Side-chain substitutions in a nanobody designed against actin-depolymerizing factor 1

The target is actin-depolymerizing factor 1 from the grass family, Poaceae, with the sequence: MSNSASGMAVCDECKLKFLELKAKRSFRFIVFKINEKVQQVVVDRLGQPGESYDDFTACLPADECRYAVFDFDFVTDENCQKSKIFFISWAPDTSRVRSKMLYASSKDRFKRELDGIQVELQATDPSEMSMDIVKSRAL

The starting binder is a nanobody (VHH) of 117 residues: EVQLVESGGGLVQPGGSLRLSCVGSGRSLNDLPVGWYRQAPGQEPEFLARIFLDGTARYADSVKGRFTISRDLAKSTVYLQMDYLKPEDTAVYYCNAREPLSADEAWGQGTQVTVSS

The two are predicted to dock like this:
């Protein structure tokens, strides 16, 4: 276990864009990455409101780790709009083991900067992020 | 946490075969995706294969067609069948498993495979 100061620092843009997603629904998703040169978690990609979950999963590299948040938005049969913000750790098997460890050790520090995460997923393969899995975790 | 034990390594001539086994203690592997990695001296660990809960498997290009990952549910054991072994396959072989919702993976202690004439 890392000590409480361990893990990568979080670039202010990550927090700012997350607040825009949460408060203004300006993005459907945000992808983050660790920039090892500056030892910070940084924004990698902003998903526009019209992009789908499939668009989101398609932007995750097959051989690199990422963090992401996704705003899962749906309307119930009673016409109530519900939204759940998912945090996703993407750590594919073909990524470097050192990178997988770095993302694992930095996760809790990064999550603490993102107030309002409701569900967490960990995935090494797209089959672990299917819409069926997402729906089962939202409910 | 699950603890993993590999077995089945050894010395084999080029062109030969070995079957590695991975078993878990404290918990059955039947409910976990299980993978294999290897590490040669001075190298980073290399992903080889993973078997998922639905029985599908993923392979690294470097071993596709030569290695086969499989699961015996009755024995709660995951196997790596390695055929047509080459000297460059010499390494310590590790199985790993990930608990649900954990970013950390469990690793075994490794089993040595040496391919030499």

Residues are numbered sequentially along each chain, without an antibody numbering scheme. The site on the target draws on helices (Val97, Lys100, Ala104, Glu128), strands (Ser89, Gln122) and loops (Ala91, Asp93, Arg96, Thr124, Asp125). In the starting complex, the binder's framework covers target Val97 and Asp93, its CDR2 meets Asp93 and Asp125, and its CDR3 reaches Lys100, Ala104, Lys107, Gln122 and Glu128.

All structures and outcomes here are computed rather than measured, each effect resting on a score for a predicted interface. Every trial modifies the best design so far, called the incumbent, and is compared with it.

Trial 1. P100F, in CDR3, comes out behind in the prediction. The binder's Pro100 has no persistent contact with the target, yet with phenylalanine there the complex can no longer be modelled with confidence. Contacts do not explain this; proline restricts the backbone and may help to shape the loop.

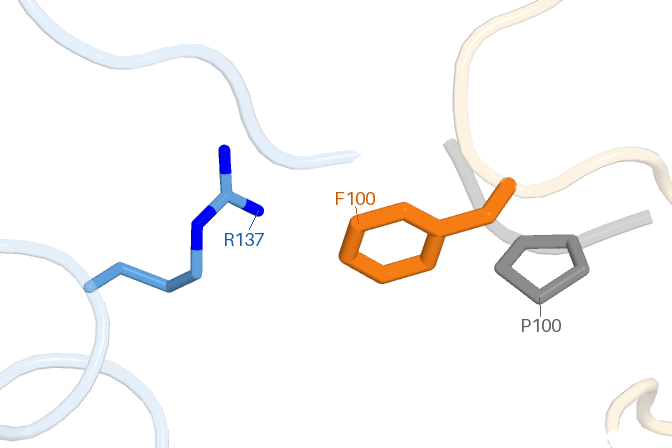
P100F is shown near target Arg137, with the old side chain in gray, the new one in orange and target residues in blue. These views use one predicted model apiece and draw its polar contacts as dashes; the description keeps to bonds found in a majority of the models.

Trial 2. With L101V, the binder is predicted to bind more weakly. Leu101 of CDR3 only grazes target Lys107, Glu120, Gln122 and Arg137, and the variant has no reliable placement. Valine is shorter and branches next to the backbone, so reduced reach or an altered loop conformation could be responsible.

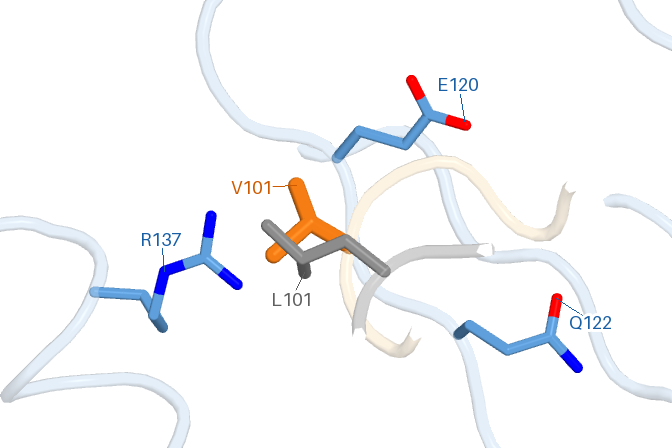
The L101V substitution is seen with target Glu120, Gln122 and Arg137.

Trial 3. R50N is expected to reduce affinity. Arg50, in CDR2, lies against target Asp93 and forms a salt bridge with it, although it also sits near the like-charged target Lys100. Asparagine is short and neutral, and the prediction settles on no clear binding mode. The salt bridge appears to be worth more than any relief from repulsion.

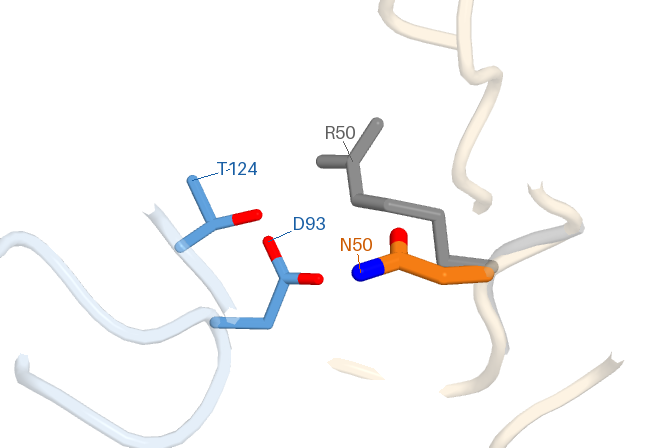
R50N is overlaid on the earlier design's pose, beside target Asp93 and Thr124.

Trial 4. The CDR2 combination R50Y/F52L/R58K is inferior by the score. In the incumbent, Arg50 pairs with target Asp93, while Phe52 rests on target Asp125 and Arg58 forms a salt bridge with it. The variant, whose position on the target is uncertain, alters the partners of both aspartates at once. Losing the charge at position 50 is a plausible cause, but the three effects cannot be separated.

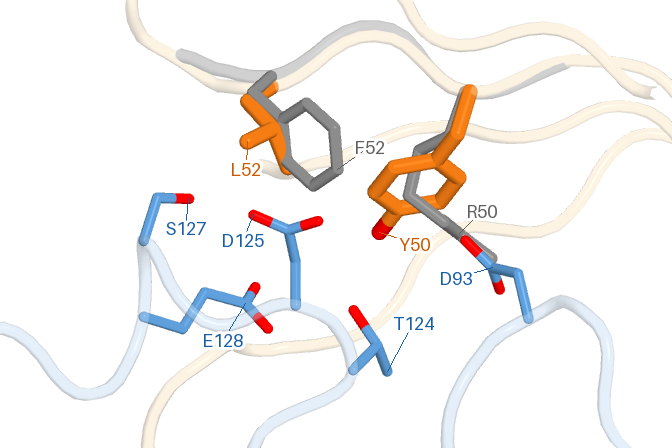
R50Y and F52L are placed in the earlier pose, with target Asp93, Thr124, Asp125, Ser127 and Glu128.

Trial 5. A103K falls behind the incumbent in the prediction. Ala103 of CDR3 fits against target Ala104 and Lys107, whereas the lysine variant yields no dependable complex. A new positive charge so close to target Lys107 would probably be repelled.

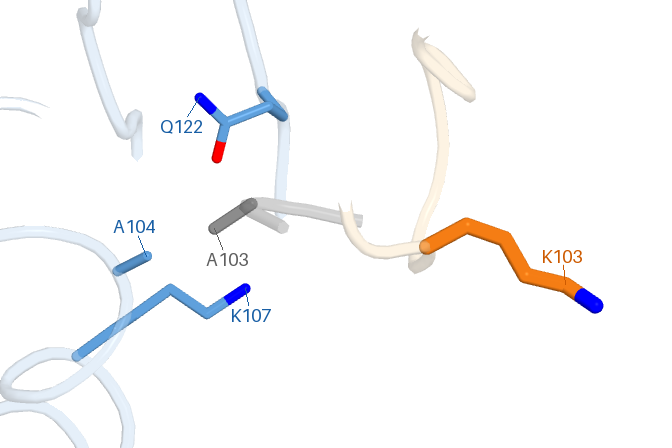
A103K is superimposed on the earlier pose, near target Ala104, Lys107 and Gln122.

Trial 6. For R50G, weaker binding is predicted. Glycine removes the entire side chain that packs and pairs with target Asp93, and the nanobody is not confidently docked. The agreement with R50N suggests that this position needs the reach and positive charge of arginine.

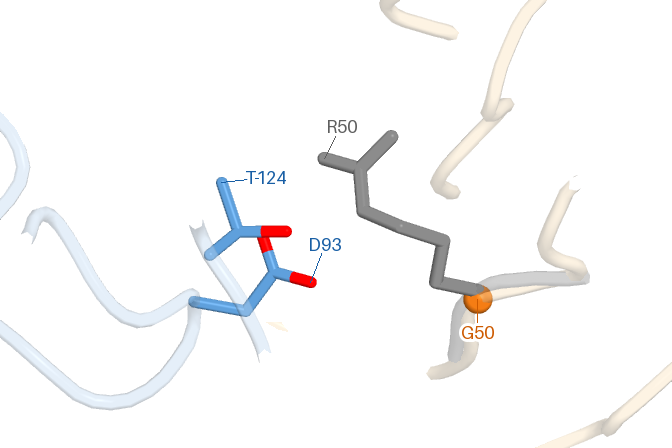
R50G is mapped onto the earlier pose, with target Asp93 and Thr124.

Trial 7. The charge reversal R98E is expected to lower affinity. Arg98 of CDR3 lies along target Gln122 and forms a salt bridge with target Glu128. No trustworthy arrangement emerges for the glutamate variant, presumably because an attraction to this acidic surface becomes a repulsion.

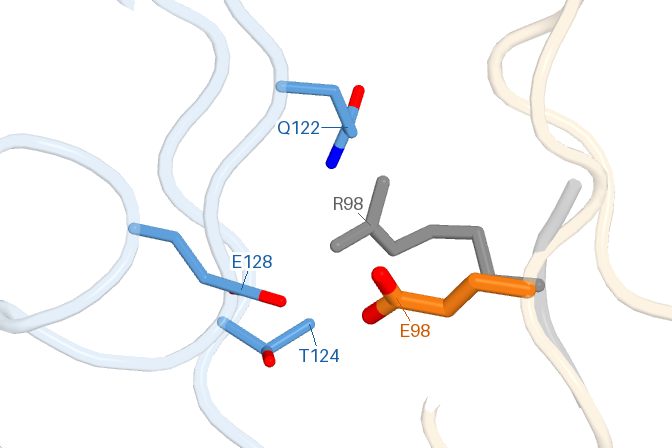
R98E appears in the earlier design's pose, alongside target Gln122, Thr124 and Glu128.

Trial 8. R50Y/S102Y/D104V scores as inferior, and the starting design remains the incumbent. In CDR3, the binder's Ser102 and Asp104 merely brush target Gln122 and Ala104, respectively, while Arg50 holds its salt bridge to target Asp93. The variant's binding mode is unresolved. Loss of Arg50 could suffice to explain the result, which therefore says little about the two CDR3 substitutions.

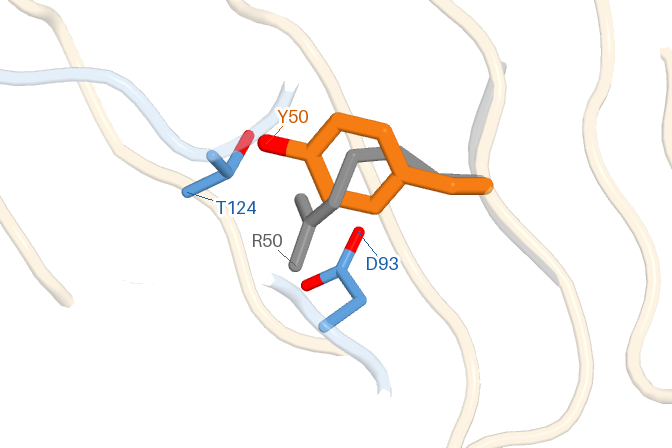
R50Y is laid over the earlier pose, next to target Asp93 and Thr124.

Trial 9. A103L leaves the predicted affinity essentially unchanged and is not retained. Leucine keeps the packing of alanine on target Ala104 and Lys107, extends it to Ser89 and Gln122, and gains a backbone hydrogen bond to Gln122. The position evidently has room for a larger neutral residue, which supports charge as the difficulty with lysine. Why the added contacts bring no advantage is unclear.

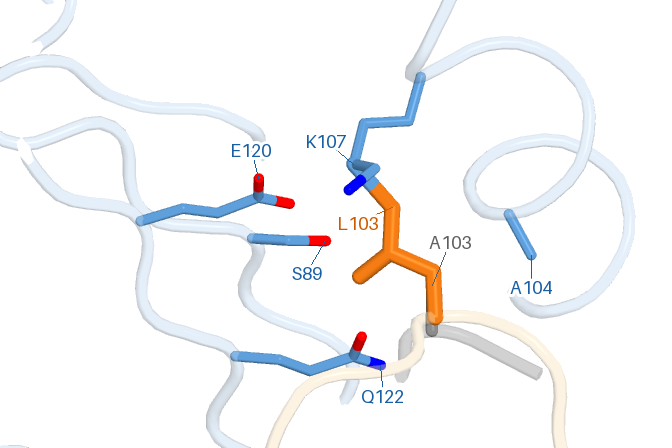
A103L is shown among target Ser89, Ala104, Lys107, Glu120 and Gln122.

Trial 10. S102D is predicted to bind more tightly and becomes the incumbent. Serine at this CDR3 position makes only glancing contact with target Gln122; aspartate does the same and also lightly touches target Lys107. No salt bridge is modelled, so the contacts offer only a partial explanation. A loose attraction to the lysine or a better-ordered loop may contribute.

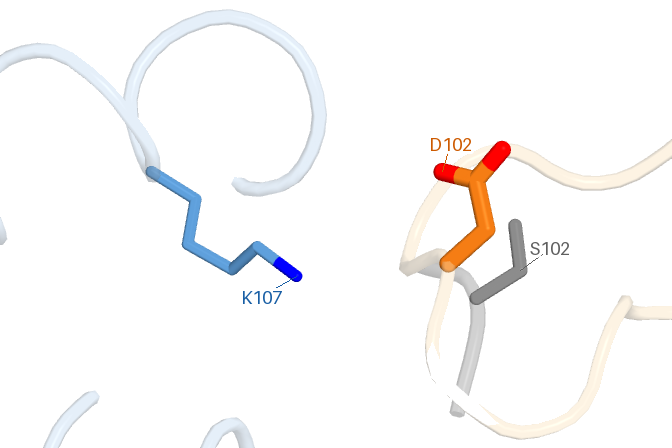
S102D is drawn with target Lys107.

Trial 11. R50G/F52P/R58M comes out far behind in the prediction. In the incumbent, Arg50 and Arg58 form salt bridges with target Asp93 and Asp125, respectively, and Phe52 covers target Asp125 and Glu128. The variant strips both charges and the aromatic ring from CDR2 and has no convincing fit to the target. Proline may also distort the backbone, although only R50G has been tested alone.

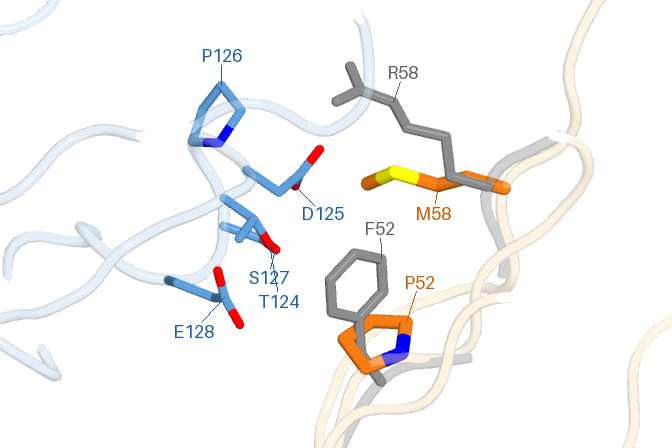
F52P and R58M are set into the earlier pose, beside target residues Thr124 through Glu128.

Trial 12. F52I/R98G/L101I is expected to reduce affinity greatly. Before substitution, Phe52 contacts target Asp125 and Glu128, Arg98 packs on Gln122 and pairs with Glu128, and the backbone of Leu101 hydrogen-bonds to target Lys107. Afterwards, the orientation of the binder is in doubt. The result is consistent with the earlier setbacks on replacing Arg98 and on placing a β-branched residue at position 101, without isolating either.

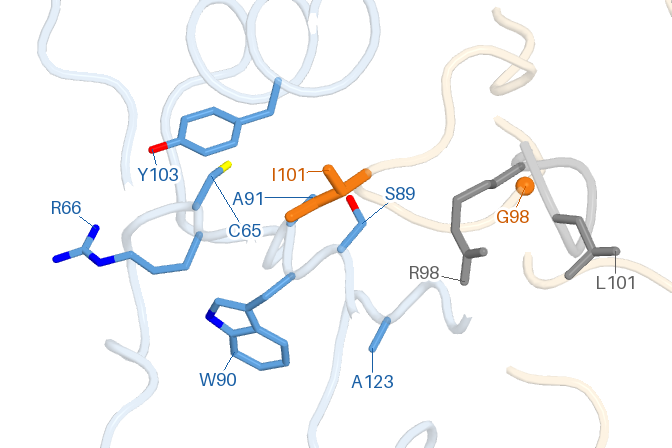
L101I and R98G are transferred to the earlier pose, with target residues including Ser89, Trp90, Ala91, Tyr103 and Ala123.

Trial 13. P33K/R58K/A103T is far superior by the score and becomes the incumbent, carrying S102D forward. In CDR1, Pro33 scarcely reaches target Glu128, whereas Lys33 forms salt bridges with both Asp125 and Glu128. Lys58 gives up the packing and salt bridge that Arg58 made with Asp125 and has no lasting contact. Thr103 exchanges target Ala104 and Lys107 for packing on Ala91 and Gln122, and hydrogen-bonds to Gln122 through both backbone and side chain.

The binder also shifts on the target. Arg98 leaves target Gln122 to pack on and hydrogen-bond with Thr124, and the Leu101 backbone gains a hydrogen bond to target Glu128. Tyr37 loses one of its hydrogen bonds to target Asp93, and Phe52 loses its packing on Glu128. A lysine serving two acidic residues and a threonine matching a polar strand are both plausible sources of the gain, but no substitution can be credited individually.

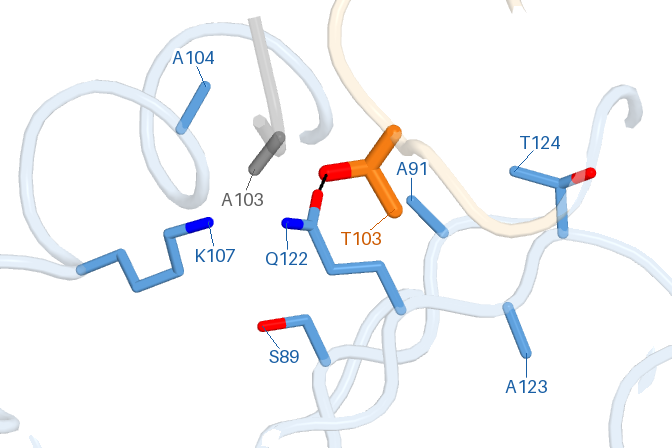
A103T is viewed with nearby target residues, including Ser89, Ala91, Ala104, Lys107 and Gln122.

Trial 14. With F52R/T56V/P100F, much weaker binding is predicted. Arg52 trades the packing of phenylalanine on target Asp125 for a hydrogen bond to Ser127, and CDR2 position 56 stays out of steady contact as either residue. Phe100 packs on target Glu128, which proline only skimmed. Lys33 also gains packing on Glu128, but the Leu101 backbone loses its hydrogen bond to that residue. Arginine forms no salt bridge despite the acidic surroundings, and the loss of either the ring at position 52 or the proline at 100 may outweigh the new contacts.

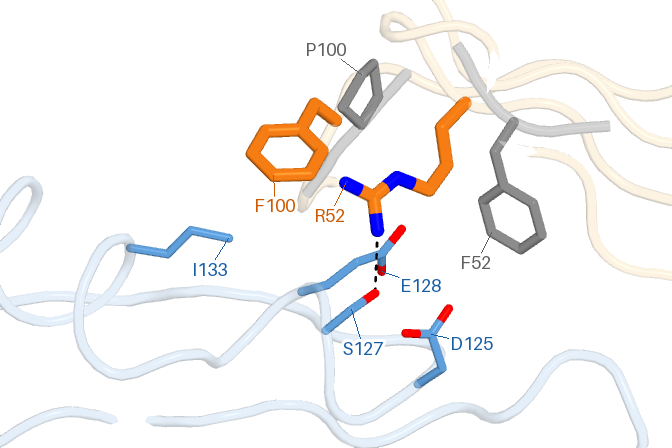
F52R and P100F are shown with target Asp125, Ser127, Glu128 and Ile133.

Trial 15. P100W/D102Y/T103P is far inferior by the score. In the incumbent, the binder's Pro100 lightly touches target Glu128, Asp102 skirts Gln122 and Thr124, and Thr103 packs on Ala91 and Gln122 while hydrogen-bonding to the latter. The variant cannot be positioned with confidence. Proline at 103 has neither a hydroxyl nor a backbone NH to donate, and two new aromatic rings may disturb the loop; their separate effects are unknown.

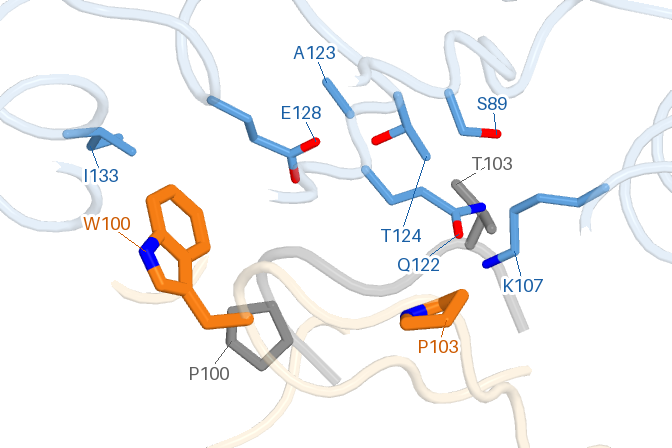
T103P and P100W are projected onto the earlier pose, with target residues including Ser89, Lys107, Gln122, Thr124 and Glu128.

The best design overall is that of trial 13, which carries P33K/R58K/S102D/A103T. It comes out far ahead of the start in the prediction, although its interface is modelled with only moderate confidence. Its sequence is: EVQLVESGGGLVQPGGSLRLSCVGSGRSLNDLKVGWYRQAPGQEPEFLARIFLDGTAKYADSVKGRFTISRDLAKSTVYLQMDYLKPEDTAVYYCNAREPLDTDEAWGQGTQVTVSS

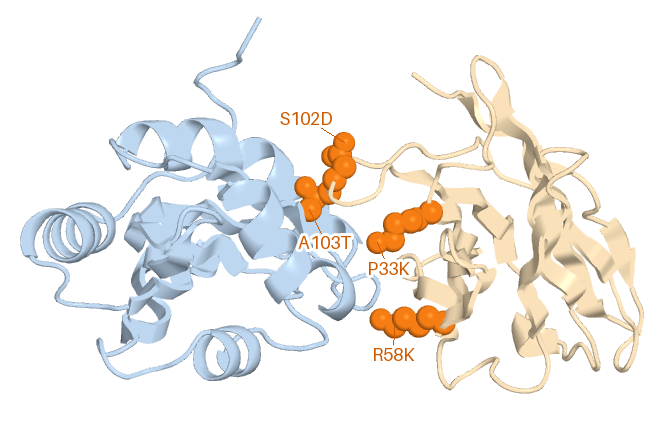
The whole final complex shows the target in pale blue, the binder in pale orange and the side chains that differ from the start as orange spheres.

For this target, the predictions favor positive side chains placed at its acidic residues. In the final model, binder Arg50 and Arg98 both pair with target Asp93, and Lys33 bridges Asp125 and Glu128, with the aromatic Phe52 resting on Asp125. A salt bridge from position 58 appears dispensable in this setting. Within CDR3, the predictions favor proline at 100, leucine at 101 against target Glu128 and Ile133, aspartate at 102, and a neutral residue at 103, where threonine can hydrogen-bond to target Gln122.

The remaining interface is never varied, so its importance is inferred from the model alone. Binder Tyr37, Pro45 and Trp107 supply nonpolar packing around target Val97, Phe47 lies on Asp93, and Glu44 and Glu105 pair with target Arg96 and Lys100, respectively.

The predictions disfavor removing Arg50, reversing the charge at 98, shortening Leu101 to valine, and placing lysine at 103 or a bulky aromatic at 100. Replacing Phe52 also looks unfavorable, though it is tested only in combination. Added contacts do not by themselves ensure tighter predicted binding; complementary charges and a compatible CDR3 shape appear to matter more.